Researcher: The target is the putative damage-inducible protein DinB from Chloroflexota: MITREDLVKYVVNVQARTYEAFERLRDEHLGWRPAPGEYTVAELALHIVASRRMNLEAVLSGQPRYPGHEPPPGLTADRLRALCLRTGKKTVAVLTTADLERTIGNLAGDPFPAWKRVLGGLVEHEVHHRSQLCSYLAALGVEPPPLFGLRVEELPR

The starting design is a 76-residue minibinder: MKKFNFSEDDSDRLFAFLYRVFRESNNFDITPEERAELKRELIRVLEKYGIIDDSIDSEKMTIDELIAIMIAAVRQ

The predicted pose of the binder on its target:
Amino acid sequence: MITREDLVKYVVNVQARTYEAFERLRDEHLGWRPAPGEYTVAELALHIVASRRMNLEAVLSGQPRYPGHEPPPGLTADRLRALCLRTGKKTVAVLTTADLERTIGNLAGDPFPAWKRVLGGLVEHEVHHRSQLCSYLAALGVEPPPLFGLRVEELPR
Amino acid sequence: MKKFNFSEDDSDRLFAFLYRVFRESNNFDITPEERAELKRELIRVLEKYGIIDDSIDSEKMTIDELIAIMIAAVRQ
């Protein structure tokens, strides 16, 4: 059985890997998108941060509220990194105290436990969009981070 | 339950440092010497910010145990 401490460390590690991708953001790329209808780099980064805020609010209050991902004027990569750190700190604060067995509502109002919001919204959703962000970096000629610290050649045989 | 009152700049530095410790401690090719140095740096940072002091035998603790202390301190 995992403990609250184990869960907090697990989520912090997921978010630390996201921060490696945010460290590679560049101001000149923020407006780029791979195709019409796709997020820009800035919108995708903001979506990750905004999704953290929504899911943490849902854990605390039972009321998910998405703050949006419209880039404000003058947004920089440094600002995005600061937002990533800020929401990471909020994640630790919420997860160390919240009642994770508490029943909360989803967007349709169906009851489910707060820990499912953590696993689905803070872990699964973030890993999905982090992979998308890494693909954006690669398309822009920026080497994506080696998120797990291994190359396939280094796997045990 | 000890509470810490870090400035916003110090809080950001501590959290970025926490992320670096997670990254480096999980590097597949980290050597025992590098791991020992990372642990010493972690202890030094925890002492610098008053999170631990001489009453804790930090040298006998694992990096994972020291990380848990840091997480508890920064959750404020």

Where do they meet?

Modeller: Mostly on the target's helices. The binder's first helix covers target Val12, Ala16, Tyr19, Leu85 and Val92, a largely hydrophobic patch bordered by Glu20, Glu23, Arg86 and Lys89. All structures and effects here are computed, with none measured by experiment. Each variant is built on and compared with the reference, the best design so far.

Researcher: In helix 1, binder Tyr19 rests against target Val12, Gln15, Ala16, Tyr19 and Leu85. Does Y19T make the binder less sticky?

Modeller: Yes, it is predicted to be far less sticky, and no reliable pose emerges. Threonine is probably too short to cover the surface that the ring spans. Tyrosine stays.

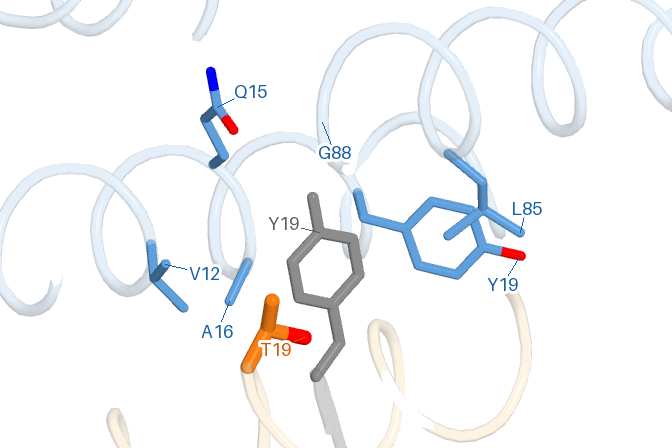
Y19T beside target Val12, Gln15, Ala16, Tyr19 and Leu85, with the old side chain gray, the new one orange and target residues blue. Only one of the repeated predictions is pictured each time, with dashes for its possible hydrogen bonds; only those that persist from model to model count as bonds in the text.

Researcher: Binder Phe22, a turn along, contacts target Lys9, Val12 and Asn13. Predict the consequence of F22Y for engagement.

Modeller: Probably no change, so the reference stands. Tyrosine keeps only the Val12 contact, while binder Asn26 gains a hydrogen bond to target Asn13, which may offset the loss.

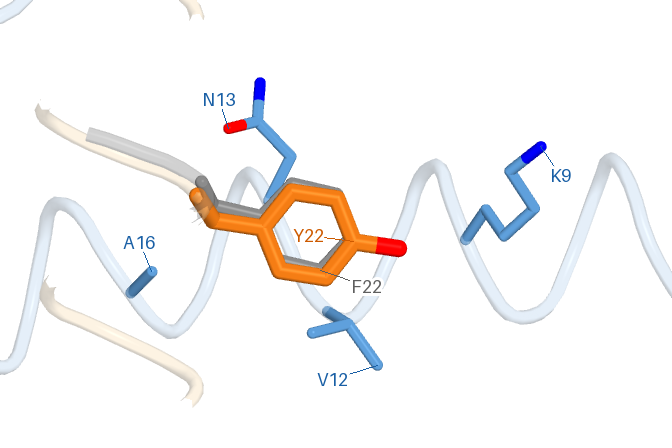
F22Y with target Lys9, Val12, Asn13 and Ala16.

Researcher: Binder Glu8 in helix 1 grazes target Arg86 and Lys89, and binder Ala68 in helix 3 grazes target Glu5. How is binding affected by E8W with A68K?

Modeller: Negatively, in the prediction, so both are dropped. The pose becomes uncertain, leaving no contacts to explain the decline, and neither mutation can be blamed alone.

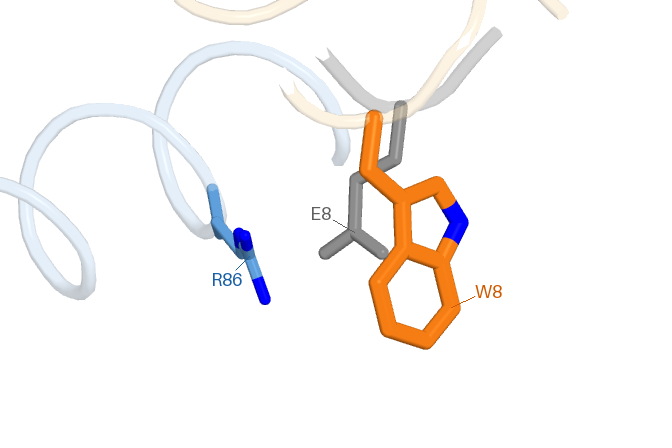
E8W beside target Arg86.

Researcher: Binder Phe15 in helix 1 lies against target Leu85, Gly88, Lys89 and Val92. What would you anticipate from F15W?

Modeller: A large predicted improvement, and this becomes the reference. Tryptophan meets the same residues. Glycine has no side chain, so the larger ring plausibly fills the space over Gly88 more completely. Binder Glu8 also gains packing against target Arg86, binder Asp12 forms a salt bridge to that arginine, and binder Arg23 reaches target Ala16.

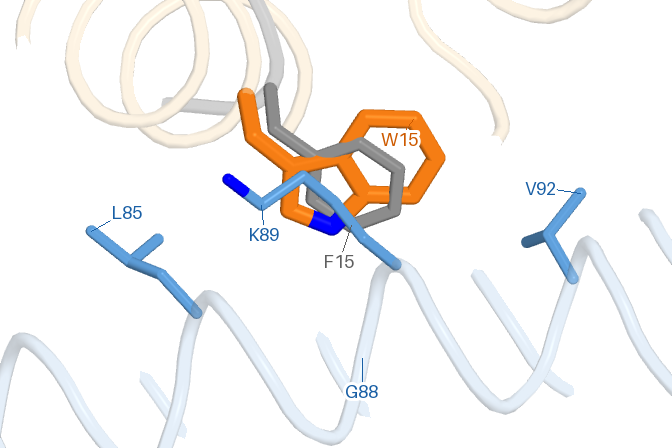
F15W with target Leu85, Gly88, Lys89 and Val92.

Researcher: Gln76, at the binder's C-terminus, has no lasting target contact. Would one anticipate Q76S binding less well than the reference?

Modeller: No, comparable binding is anticipated, and glutamine stays. Serine finds no steady partner either. Binder Arg23 and Phe28 pick up contacts with target Arg17 and Pro156, respectively, without evident benefit.

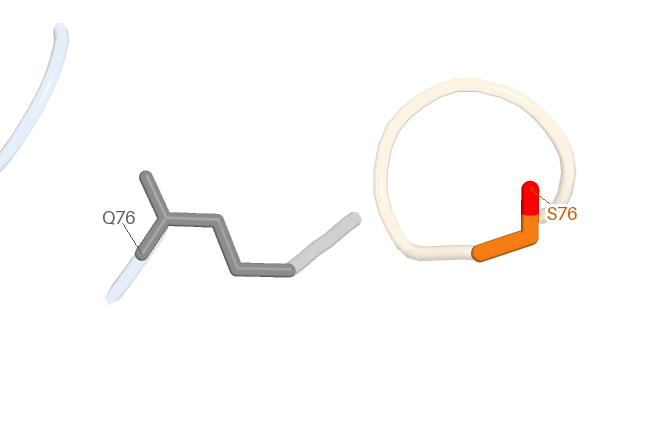
Q76S, with the old binder laid onto the new pose and no target residue close enough to draw.

Researcher: Binder Trp15 covers the patch around target Gly88, and binder Tyr19 the one around target Ala16. With W15Y and Y19H together, is the binder less sticky?

Modeller: Yes, far less by prediction, with no dependable pose, so neither is kept. Both side chains become smaller and more polar, probably covering the hydrophobic surface poorly, though their effects cannot be separated.

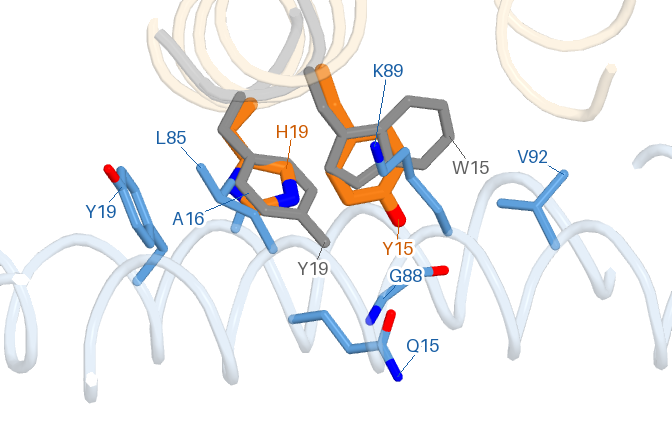
W15Y and Y19H with target Gln15, Ala16, Tyr19, Leu85, Gly88, Lys89 and Val92.

Researcher: Late in helix 1, binder Arg23 touches target Ala16 and forms salt bridges with Glu20 and Glu23. Binder Asn26 skims target Asn13 and Arg17. Predict engagement for R23K with N26H.

Modeller: Probably unchanged, and the reference stands. Lysine keeps the Glu20 bridge and touches Arg17 but loses Ala16 and Glu23, while histidine makes no steady contact. Keeping a positive charge near Glu20 may be enough.

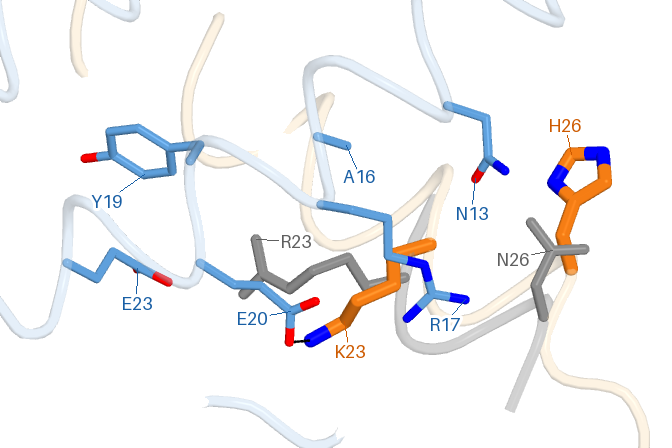
R23K and N26H with target Asn13, Ala16, Arg17, Glu20 and Glu23.

Researcher: Binder Ala68 has no stable contact in this reference. How is binding affected by A68S?

Modeller: It isn't really, as modelled, so alanine stays. Serine hydrogen-bonds to target Glu5 and Lys9, and the backbone of binder Asp64 also bonds to Lys9. Such bonds may do little more than replace those made with water.

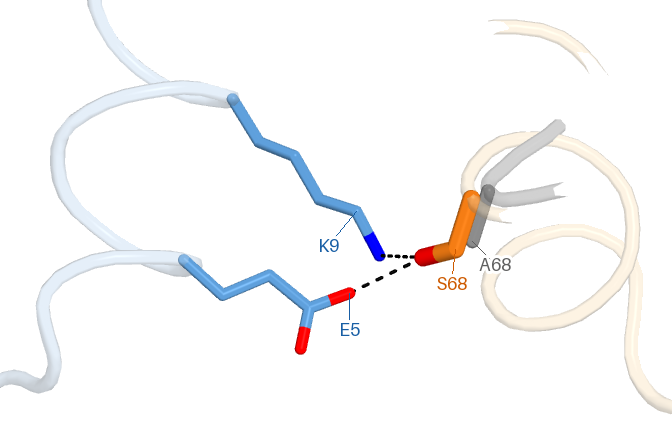
A68S with target Glu5 and Lys9.

Researcher: Given binder Asn26's faint contact with target Asn13 and Arg17, what would you anticipate from N26E?

Modeller: Essentially no predicted change, so it is set aside. Glutamate only brushes the same residues and forms no salt bridge with Arg17. An opposite charge nearby seems insufficient by itself.

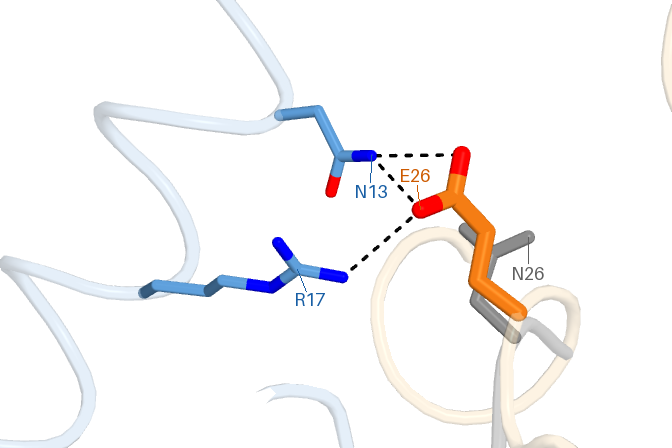
N26E with target Asn13 and Arg17.

Researcher: Binder Phe28, in the loop after helix 1, leans on target Leu150, also in a loop. Would one anticipate weaker binding with F28I?

Modeller: No, similar binding is expected, and phenylalanine stays. Isoleucine keeps the Leu150 contact, suggesting that a hydrophobic side chain serves without being aromatic. Binder Arg75 also gains a hydrogen bond to target Thr96.

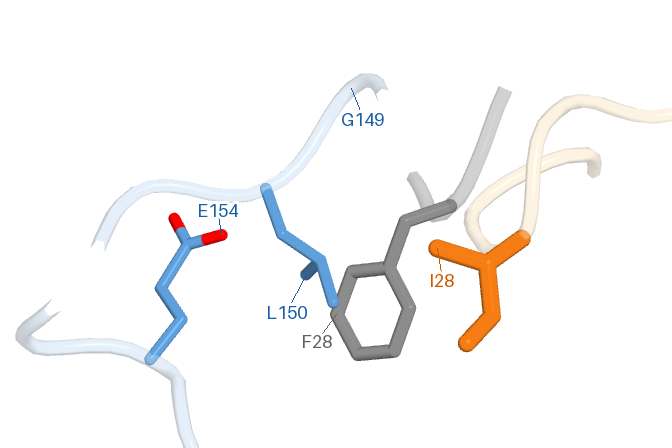
F28I with target Gly149, Leu150 and Glu154.

Researcher: In the reference, binder Arg75 in helix 3 only just reaches target Val92 and Thr96. Does R75F make the binder less sticky?

Modeller: Yes, less sticky in the prediction, so it is dropped. Phenylalanine does settle against target Val92 and Ala93, so the contacts don't explain the decline. A bulky, rigid ring may fit awkwardly there.

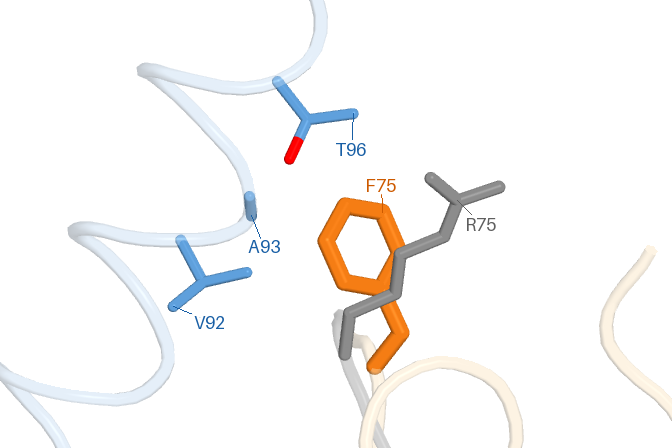
R75F with target Val92, Ala93 and Thr96.

Researcher: Binder Ser11 in helix 1 hydrogen-bonds to target Lys89. Predict the consequence of S11D.

Modeller: Probably weaker engagement, so serine stays. Aspartate forms a salt bridge to Lys89, but binder Asp12 loses its own, and binder Arg23 comes close to the like-charged target Arg17. The adjacent aspartates may be competing for one lysine.

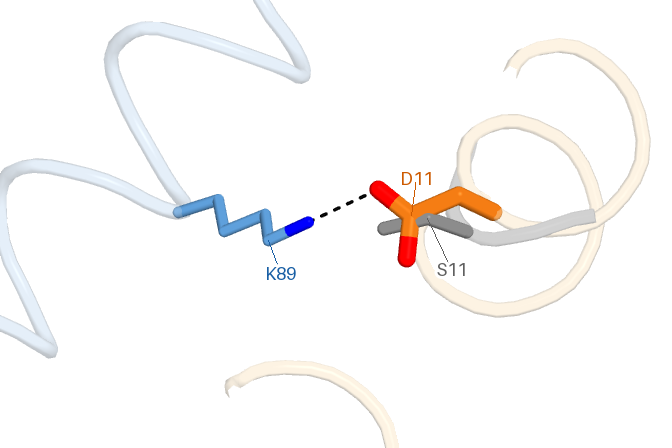
S11D beside target Lys89.

Researcher: Binder Asp12 itself touches target Leu85 and bridges to Arg86 and Lys89. How is binding affected by D12I?

Modeller: Very negatively, as computed, so aspartate stays. Isoleucine merely grazes target Ala82, Leu85 and Arg86, the pose shifts, and binder Glu8 loses its packing against Arg86. The acid probably helps position helix 1 on this basic patch.

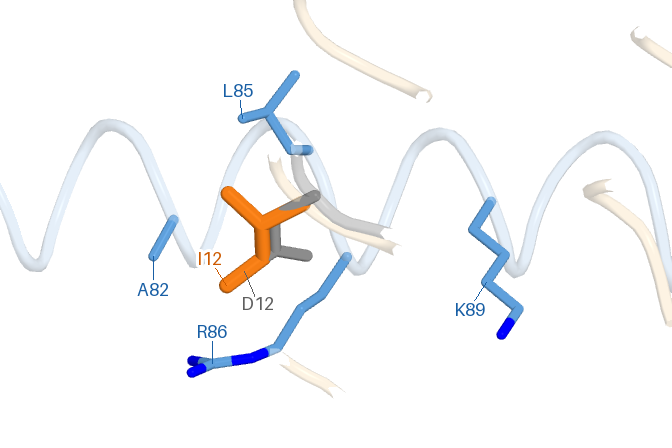
D12I with target Ala82, Leu85, Arg86 and Lys89.

Researcher: Binder Asn27, in the loop, lightly touches target Gly149. What outcome would you anticipate for N27H?

Modeller: Essentially no change in predicted binding, and the reference stands. Histidine sits more fully against Gly149, but this peripheral contact probably buries too little to matter.

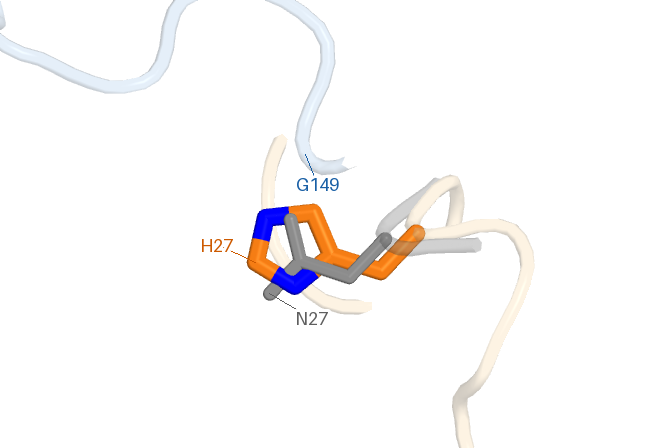
N27H beside target Gly149.

Researcher: Binder Glu8 forms a salt bridge with target Arg86, and binder Ala16, midway along helix 1, nestles against target Tyr19 and Leu85. Would one anticipate weaker binding from E8F with A16E?

Modeller: Yes, far weaker binding is predicted, and both are dropped. Phenylalanine loses the bridge and only skims target Lys89. Glutamate keeps alanine's contacts and hydrogen-bonds to target Tyr19, but may pay heavily for burying its charge. Either mutation, or both, could be responsible.

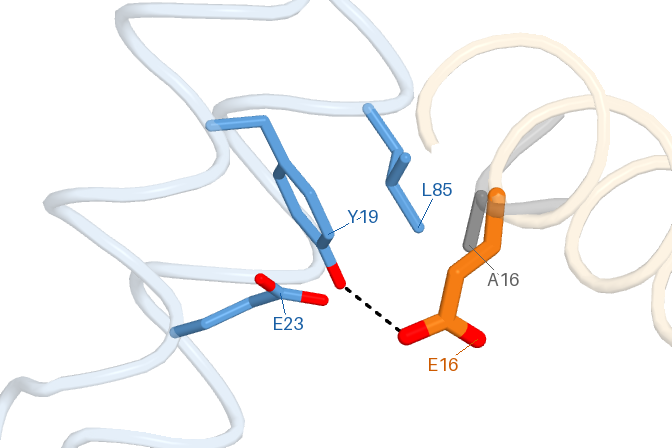
A16E with target Tyr19, Glu23 and Leu85.

Researcher: Binder Arg75 still has only marginal contact with target Val92 and Thr96. Is the R75T variant less sticky?

Modeller: No, it is predicted to be stickier and becomes the reference. Threonine meets target Val92 and Ala93, as phenylalanine does, so its compact size may be the advantage. Binder Tyr19 gains a hydrogen bond to target Gln15, and binder Phe22 contacts target Asn13. Binder Asp12 trades target Leu85 and Lys89 for packing against Arg86, so its Lys89 bridge appears dispensable here.

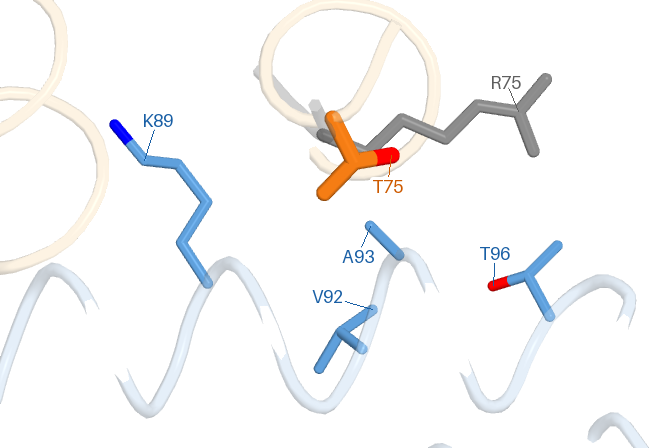
R75T with target Lys89, Val92, Ala93 and Thr96.

Researcher: Binder Glu8 still pairs with target Arg86, and binder Asn26 brushes target Asn13. Predict engagement for E8K with N26F.

Modeller: Probably weaker, so neither is kept. Lysine puts a positive charge beside Arg86, and phenylalanine rests on Asn13. Binder Asp12 regains its bridge to target Lys89, but binder Tyr19 loses its bond to target Gln15. Repulsion is a plausible cause, though the pair doesn't isolate it.

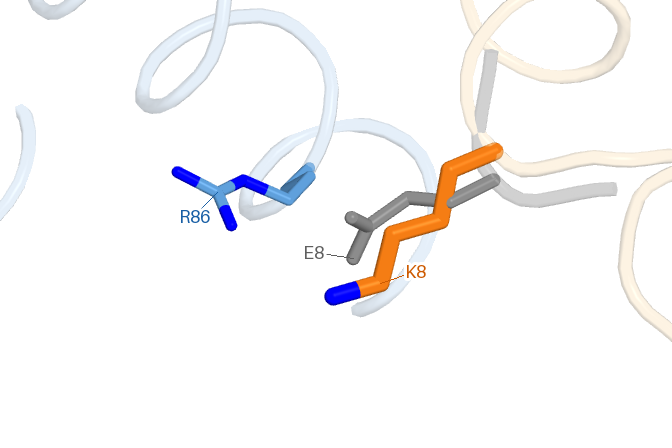
E8K beside target Arg86.

Researcher: Binder Asp29 in the loop has no steady partner, and binder Val74 in helix 3 lies against target Lys89. How is binding affected by D29K with V74L?

Modeller: Positively, by prediction, and both enter the reference. Lysine forms a salt bridge with target Glu154, despite sitting near the positive Arg151. Leucine hardly reaches Lys89, and the backbone of binder Asp64 gains a hydrogen bond to target Lys9. The new bridge may help, but neither mutation can be credited alone.

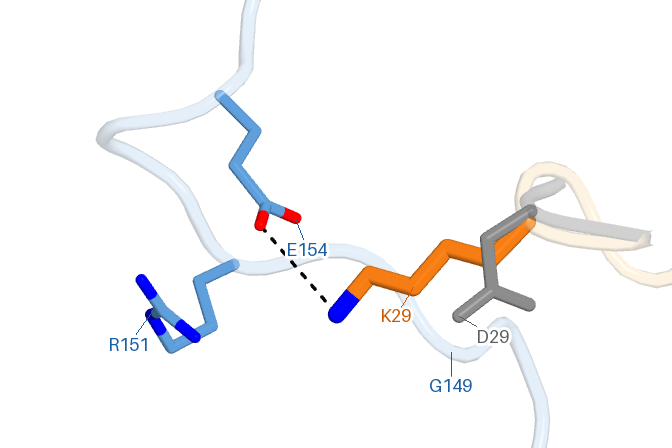
D29K with target Gly149, Arg151 and Glu154.

Researcher: Which design is best overall?

Modeller: The one carrying F15W, D29K, V74L and R75T. It has a confidently modelled interface and is predicted to bind far better than the start: MKKFNFSEDDSDRLWAFLYRVFRESNNFKITPEERAELKRELIRVLEKYGIIDDSIDSEKMTIDELIAIMIAALTQ

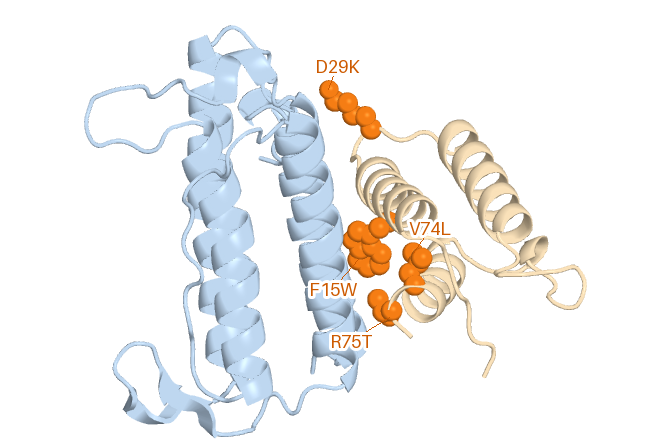
The whole final complex, with the target pale blue, the binder pale orange and side chains that differ from the start as orange spheres.

Researcher: What does this target want from a binder?

Modeller: The predictions favor a helix with large aromatics at its center: binder Trp15 over target Leu85, Gly88 and Val92, and binder Tyr19 across target Val12, Gln15 and Ala16. Binder position 22 accepts phenylalanine or tyrosine. Around that core, they favor acids at binder positions 8 and 12 facing target Arg86, serine at 11 for target Lys89, and a positive residue at 23 for target Glu20. At the edges, they favor a hydrophobic residue at binder position 28, compact threonine at 75, and Lys29 together with Leu74.

They argue against shrinking binder Tyr19, making Asp12 hydrophobic, adding an acid at 11 or putting phenylalanine at 75. Paired mutations also caution, less certainly, against replacing binder Glu8 or placing a charge at 16. Extra contacts at binder positions 27 and 68 bring no predicted gain.